Side-chain substitutions in a minibinder for a Chitinophaga DUF4377 protein

The target is a DUF4377 domain-containing protein from Chitinophaga.

Target sequence: MMKPFYLLLALTLLFVACRKENFDANSPKDGQVISLFVDHYITGGDGHYFLNTDRNVKLNTYVQNFERELGYTYVIKAKVVRPNQPPQDGPSYWFEYQATLNKEKYVGKDTLTLPVFGFVAPSDAVFLRKVNGTLLYLSTKLIPANDNVKATLDSIYNAAPQILDKQPRPNFALKVQYAPNDYSSYIVHSVKY

Starting minibinder: MNLEKMSLEELEELHKEMKNLYFYLLKNSDDEELKEAVKKIAKAAAKAVQHRWLKDGESPSSR

Backbone model:
Amino acid sequence: MMKPFYLLLALTLLFVACRKENFDANSPKDGQVISLFVDHYITGGDGHYFLNTDRNVKLNTYVQNFERELGYTYVIKAKVVRPNQPPQDGPSYWFEYQATLNKEKYVGKDTLTLPVFGFVAPSDAVFLRKVNGTLLYLSTKLIPANDNVKATLDSIYNAAPQILDKQPRPNFALKVQYAPNDYSSYIVHSVKY
Amino acid sequence: MNLEKMSLEELEELHKEMKNLYFYLLKNSDDEELKEAVKKIAKAAAKAVQHRWLKDGESPSSR
């Protein structure tokens, strides 16, 4: 009686282990390993991570120790890390990178939406910088499509220190595409508020 | 303490290290005072990096 019970319990535990791919973003299990789809671009505070088994499910958190190249999509293995007590101003869980399963160069021409300001725990941030007179979004050069876009970008950049301190913070976004044959530059078509 | 004397590269490294330590403490520590202190340092480093990013063409001094 007791030995058949332990065998049944062991089989039950094996069955639960085989269900590791059943991830629930609303109740993640610490230590669970899943596969993530990683899109080809980064915006400030957002790595664009998705559940690989359902790429309509966006995962709004971090993947630590993952080094990636802009302009490539990835499928990765990642482990759930869940703290004992959720922080007030940070993620309730995150991922630890384990391995790359696939890496592909992006060849599309999609329009991307780049927020100019955001929260990157534990602080507010601006994602614009200027290097030798050239505006960058994070590490990517910005090429305004016309003089009106250029003037708007310059105005936002010059006002950014004051905007960061304001309440409420304006929700500026850039509408961009990769420059032709140059994944290190964006053409900025418009600025949305 | 002397963030104004650090280079941009040093500030970016400080920010990265303190953010990584903060995530480690969130998982592994119940010491709320320590977690808050590390968070404050990470935020101060991030703010210093942001200040350097917003200066037109300025290179931070490391000396």

Nothing here is measured experimentally: all structures and binding effects are computational predictions.

We begin with Q50→Y/D56→E in the binder's second helix, and predicted affinity falls. In the starting design, Q50 lies against target A125 and V126 and hydrogen-bonds to the V126 backbone, while D56 touches target K130. A bulky tyrosine may be unable to reproduce that bond, but the variant cannot be placed reliably, so this is only an inference. We keep the starting design as the current lead.

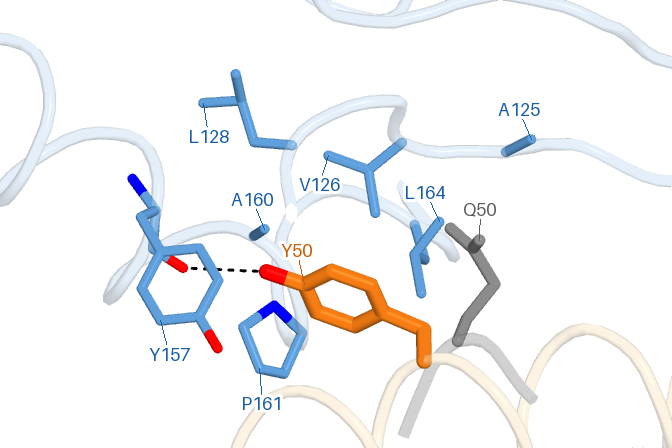
Q50→Y near target A125, V126 and Y157, with the old side chain gray, the new one orange and target residues blue. In every panel, a dashed line is a polar contact in that particular model; some don't hold up in repeat predictions, and the text doesn't count them.

With K27→W/K39→E, predicted affinity falls sharply. K27, in the first helix, forms a salt bridge with target D30, touches V81 and hydrogen-bonds to the R82 backbone. K39, in the second, pairs with target D89. No dependable pose emerges, but tryptophan has no charge to offer D30, and glutamate would be expected to repel D89.

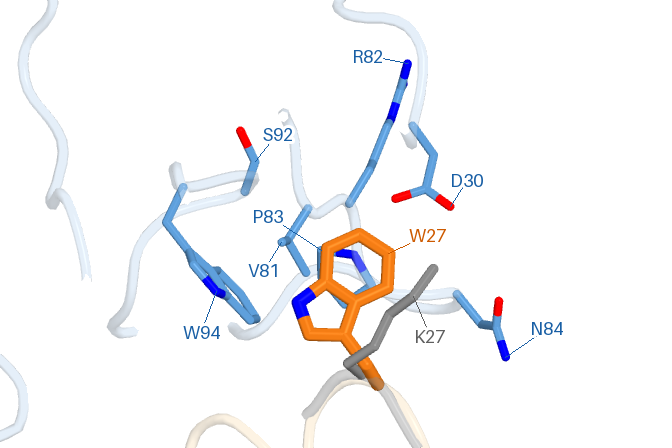
K27→W near target D30, V81 and R82, with the variant overlaid on the earlier pose.

K43→Q/H51→K, both in the second helix, outperforms the current lead in silico. Glutamine rests against target P122 as the lysine did, and neither residue at 51 has a consistent partner in this comparison. The contacts do not explain the gain. We carry both substitutions forward.

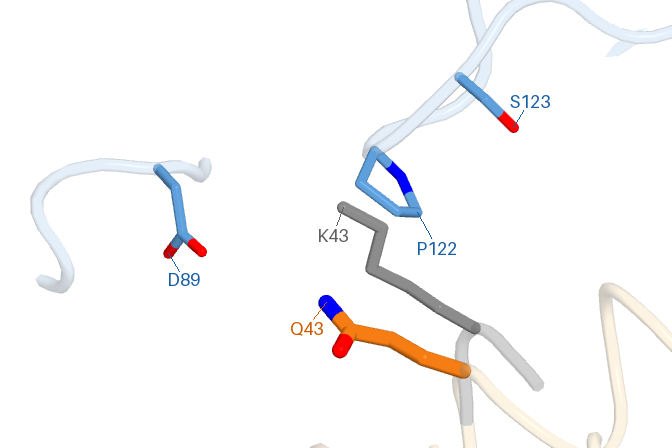
K43→Q beside target D89, P122 and S123.

K19→R/W53→R is expected to hurt badly. K19, in the first helix, touches target Y62. W53, in the second, lies against target F127, R129 and L138, so arginine replaces a broad aromatic surface with a positive charge near another arginine. With the pose uncertain, we cannot assign the loss to either substitution.

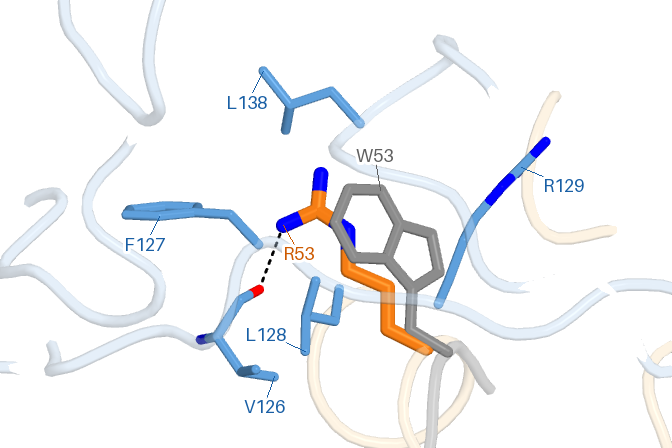
W53→R near target F127, R129 and L138.

For K19→R/Y22→W/V49→A, predicted affinity rises. R19 trades the contact with target Y62 for one with P122 and a hydrogen bond to the A121 backbone. Nearby in the first helix, Y22 only grazed target P87, whereas the larger W22 spreads across D89, G90, A121 and P122. Position 49 makes no steady contact either way.

Elsewhere, binder K27 gains target W94, K39 touches P122, and Q43 bonds to the P122 backbone, while W53 leaves F127 and L138. A closer grip on the target's A121–P122 loop plausibly explains the gain, though no single substitution can take the credit. This variant becomes the current lead.

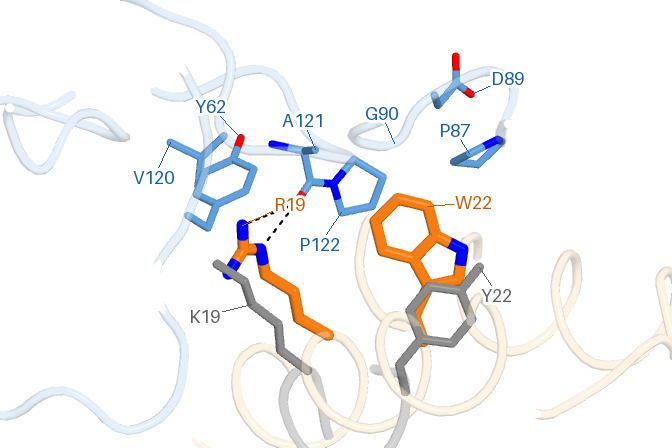
Y22→W and K19→R near target Y62, D89, G90, A121 and P122.

N2→D/D56→N is expected to help. Position 2 is in the binder's N-terminal loop and 56 in its second helix. By now D56 has no steady target contact, and N2 and both replacements likewise have none, so the interface offers no explanation. Both substitutions join the current lead.

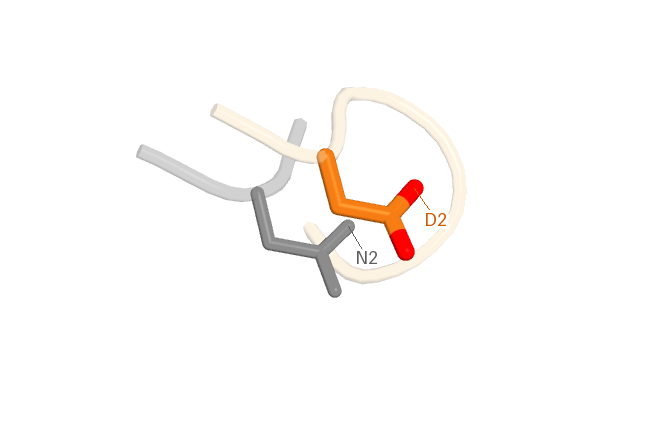
N2→D, with no target residue close enough to be drawn.

R19→F/A42→V underperforms by a wide margin in silico. F19 touches target Y62 and gives up arginine's contacts with A121 and P122, its ring having no donor for a backbone hydrogen bond. In the second helix, V42 presses on target P122, which alanine only brushed, and binder Q50 loses its packing against V126. The missing bond, crowding at P122, or both could be responsible.

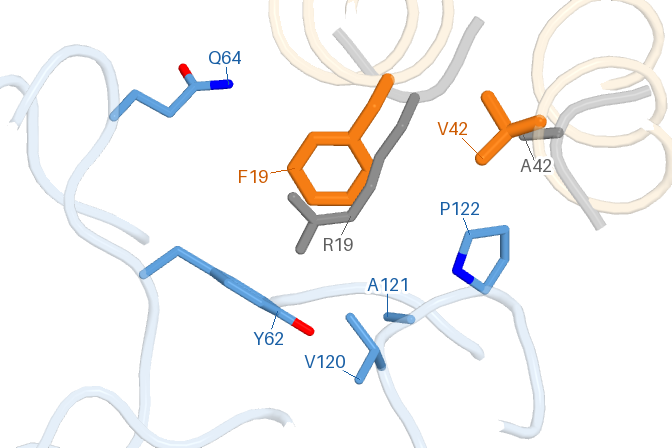
R19→F and A42→V near target Y62, A121 and P122.

Predicted affinity also drops steeply with R19→G/F23→I. F23, in the first helix, sits among target Y62, Q64, P91 and W94, a ring-rich patch well suited to an aromatic side chain. Isoleucine probably covers it less well, while glycine removes the side chain that reaches target A121 and tends to destabilize helices. The variant finds no trustworthy pose.

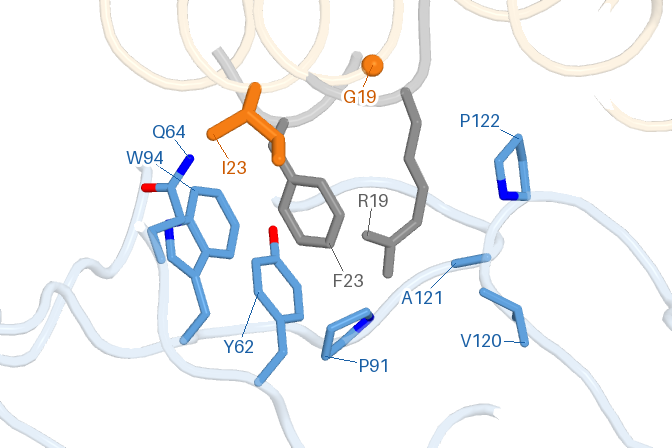
F23→I and R19→G near target Y62, P91, W94 and A121.

L8→A/K51→R/E58→Y is expected to hurt. Alanine loses a faint contact between the first helix and target R129. In the current lead, K51 forms a salt bridge with target D165, and arginine preserves it. In the binder's C-terminal loop, Y58 keeps the backbone hydrogen bond to target K130 and adds contact with V131, but loses glutamate's salt bridge to R129. That lost pairing may contribute.

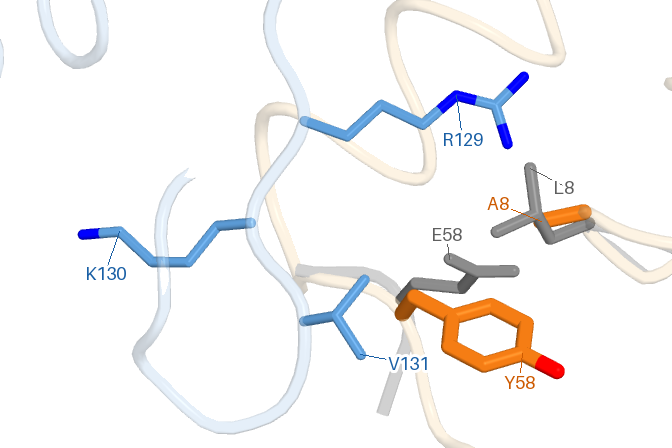
E58→Y and L8→A near target R129, K130 and V131.

With R19→I/W53→Q, predicted affinity falls a long way. I19 still touches target P122 but cannot hydrogen-bond to A121. Q53 stays against target R129 and keeps its backbone bond to Y157, while exchanging tryptophan's bond to the L128 backbone for one to K130. Binder Q50 again loses packing against V126. Every replacement of R19 so far accompanies a large predicted loss, which suggests its hydrogen bond matters, although none is tested alone.

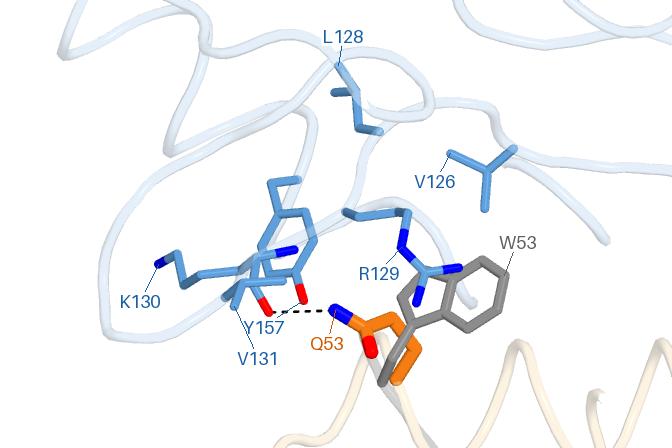
W53→Q near target L128, R129, K130 and Y157.

K47→Q/L54→F, in the second helix, underperforms severely in silico. Glutamine gives up the salt bridge from K47 to target D165. F54 touches the same target residues as leucine, V126, Y157, A160 and P161, but loses its backbone hydrogen bond to Y157. The neighbors change too: binder K51 loses its bridge to D165, W53 its bond to L128, and Q50 its packing against V126. Perhaps the larger ring displaces the helix, or the missing charge loosens it.

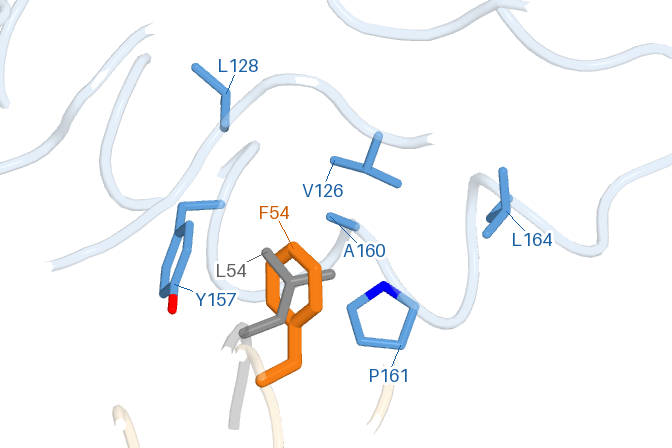
L54→F among target V126, Y157, A160 and P161.

E12→D/K27→H, in the first helix, is expected to hurt considerably. E12 pairs with target R129, and aspartate has a shorter reach. Histidine is shorter than lysine and mostly uncharged, making it a poor partner for target D30. The placement is uncertain, but like K27→W, this substitution removes a long cation from that site.

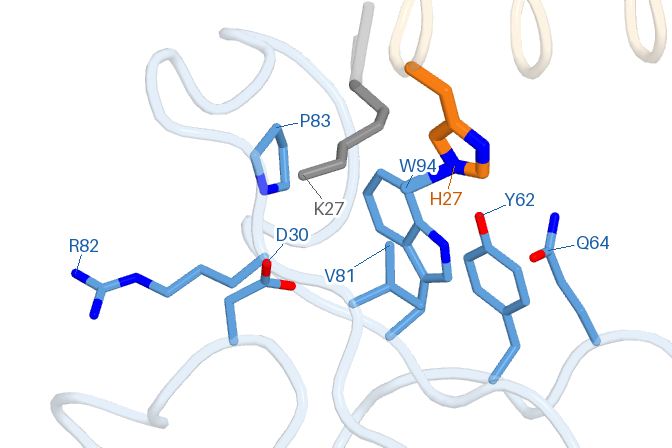
K27→H near target D30, V81, R82 and W94.

K51→I/E58→D leaves predicted affinity about level. I51 exchanges the salt bridge to target D165 for hydrophobic contact with P161 and L164. D58 touches target K130 but loses both the R129 bridge and the backbone bond. Meanwhile, binder K47 and Q50 add packing against target D165 and L164, respectively. The new contacts may offset the lost ones, and we keep the current lead.

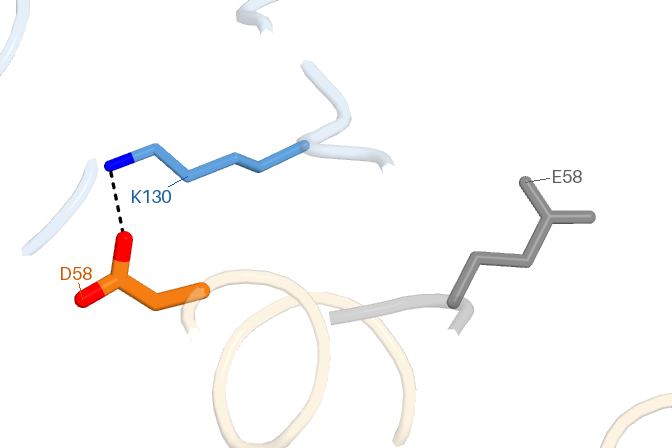
E58→D beside target K130, with the earlier binder overlaid on the new pose.

For K39→N/A42→V/E58→D, predicted affinity plunges. Asparagine cannot form K39's salt bridge with target D89, and valine adds bulk near P122. There is no reliable pose to inspect. Since E58→D is tolerated alongside K51→I, suspicion leans toward positions 39 and 42, both also altered in earlier variants with large predicted losses.

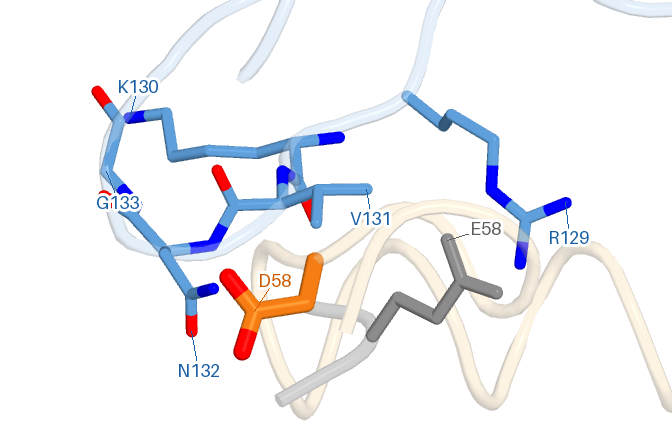
E58→D near target R129, K130 and V131, with the variant overlaid on the earlier pose.

N20→A/A46→S/W53→R performs about the same as the current lead in silico. A20, in the first helix, loses a glancing contact with target Q64, and S46, in the second, lightly touches S123 and D124. R53 lies against target R129 despite their like charges, without tryptophan's hydrogen bonds. Binder E12 also loses its R129 bridge, and Q50 its packing against V126. The contacts do not explain this tolerance, but it tells us that the earlier loss with W53→R depends on context. These substitutions are not kept.

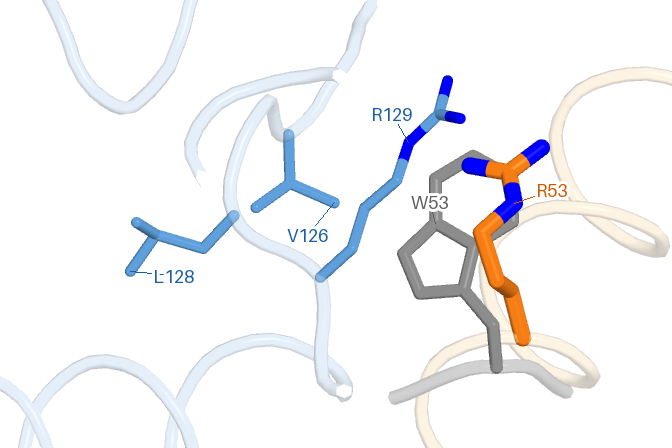
W53→R near target V126, L128 and R129.

The best design overall therefore carries N2→D/K19→R/Y22→W/K43→Q/V49→A/H51→K/D56→N. Its predicted affinity is far above that of the starting design, and its interface is modelled with confidence.

Final minibinder: MDLEKMSLEELEELHKEMRNLWFYLLKNSDDEELKEAVKKIAQAAAKAAQKRWLKNGESPSSR

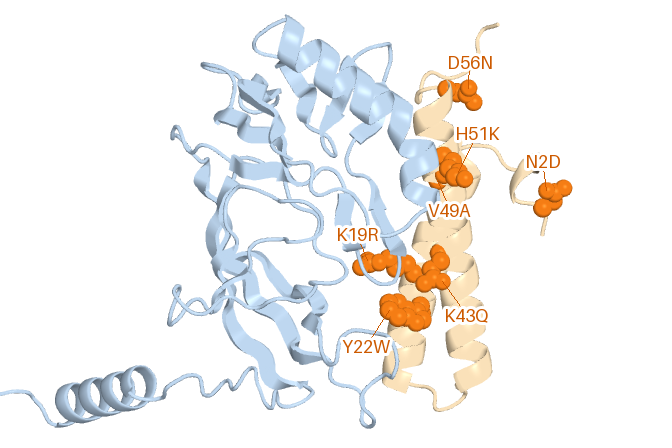
The final complex, with the target pale blue, the binder pale orange and side chains that differ from the start as orange spheres.

So what does this target want? Bearing in mind that the substitutions come in groups, the predictions favor aromatic side chains on the binder's first helix: W22 over target G90, P91, A121 and P122, and F23 against Y62 and W94, with L26 alongside. They favor hydrogen-bond donors facing the target backbone, with R19 reaching A121, Q43 reaching P122, and Q50 reaching D124 and V126. They also favor lysines at binder positions 27, 39 and 47, opposite target D30, D89 and D165, and leucine at 54 against V126, Y157, A160 and P161.

There is more latitude elsewhere. Binder position 51 accommodates lysine or isoleucine, and 53 tryptophan or, in one setting, arginine. E12 and E58 complement target R129, yet each bridge can be lost in a variant with little predicted cost. The predictions argue against removing the donor at binder position 19, shrinking the ring at 23, dropping the positive charges at 27, 39 or 47, and adding bulk at 42, 50 or 54.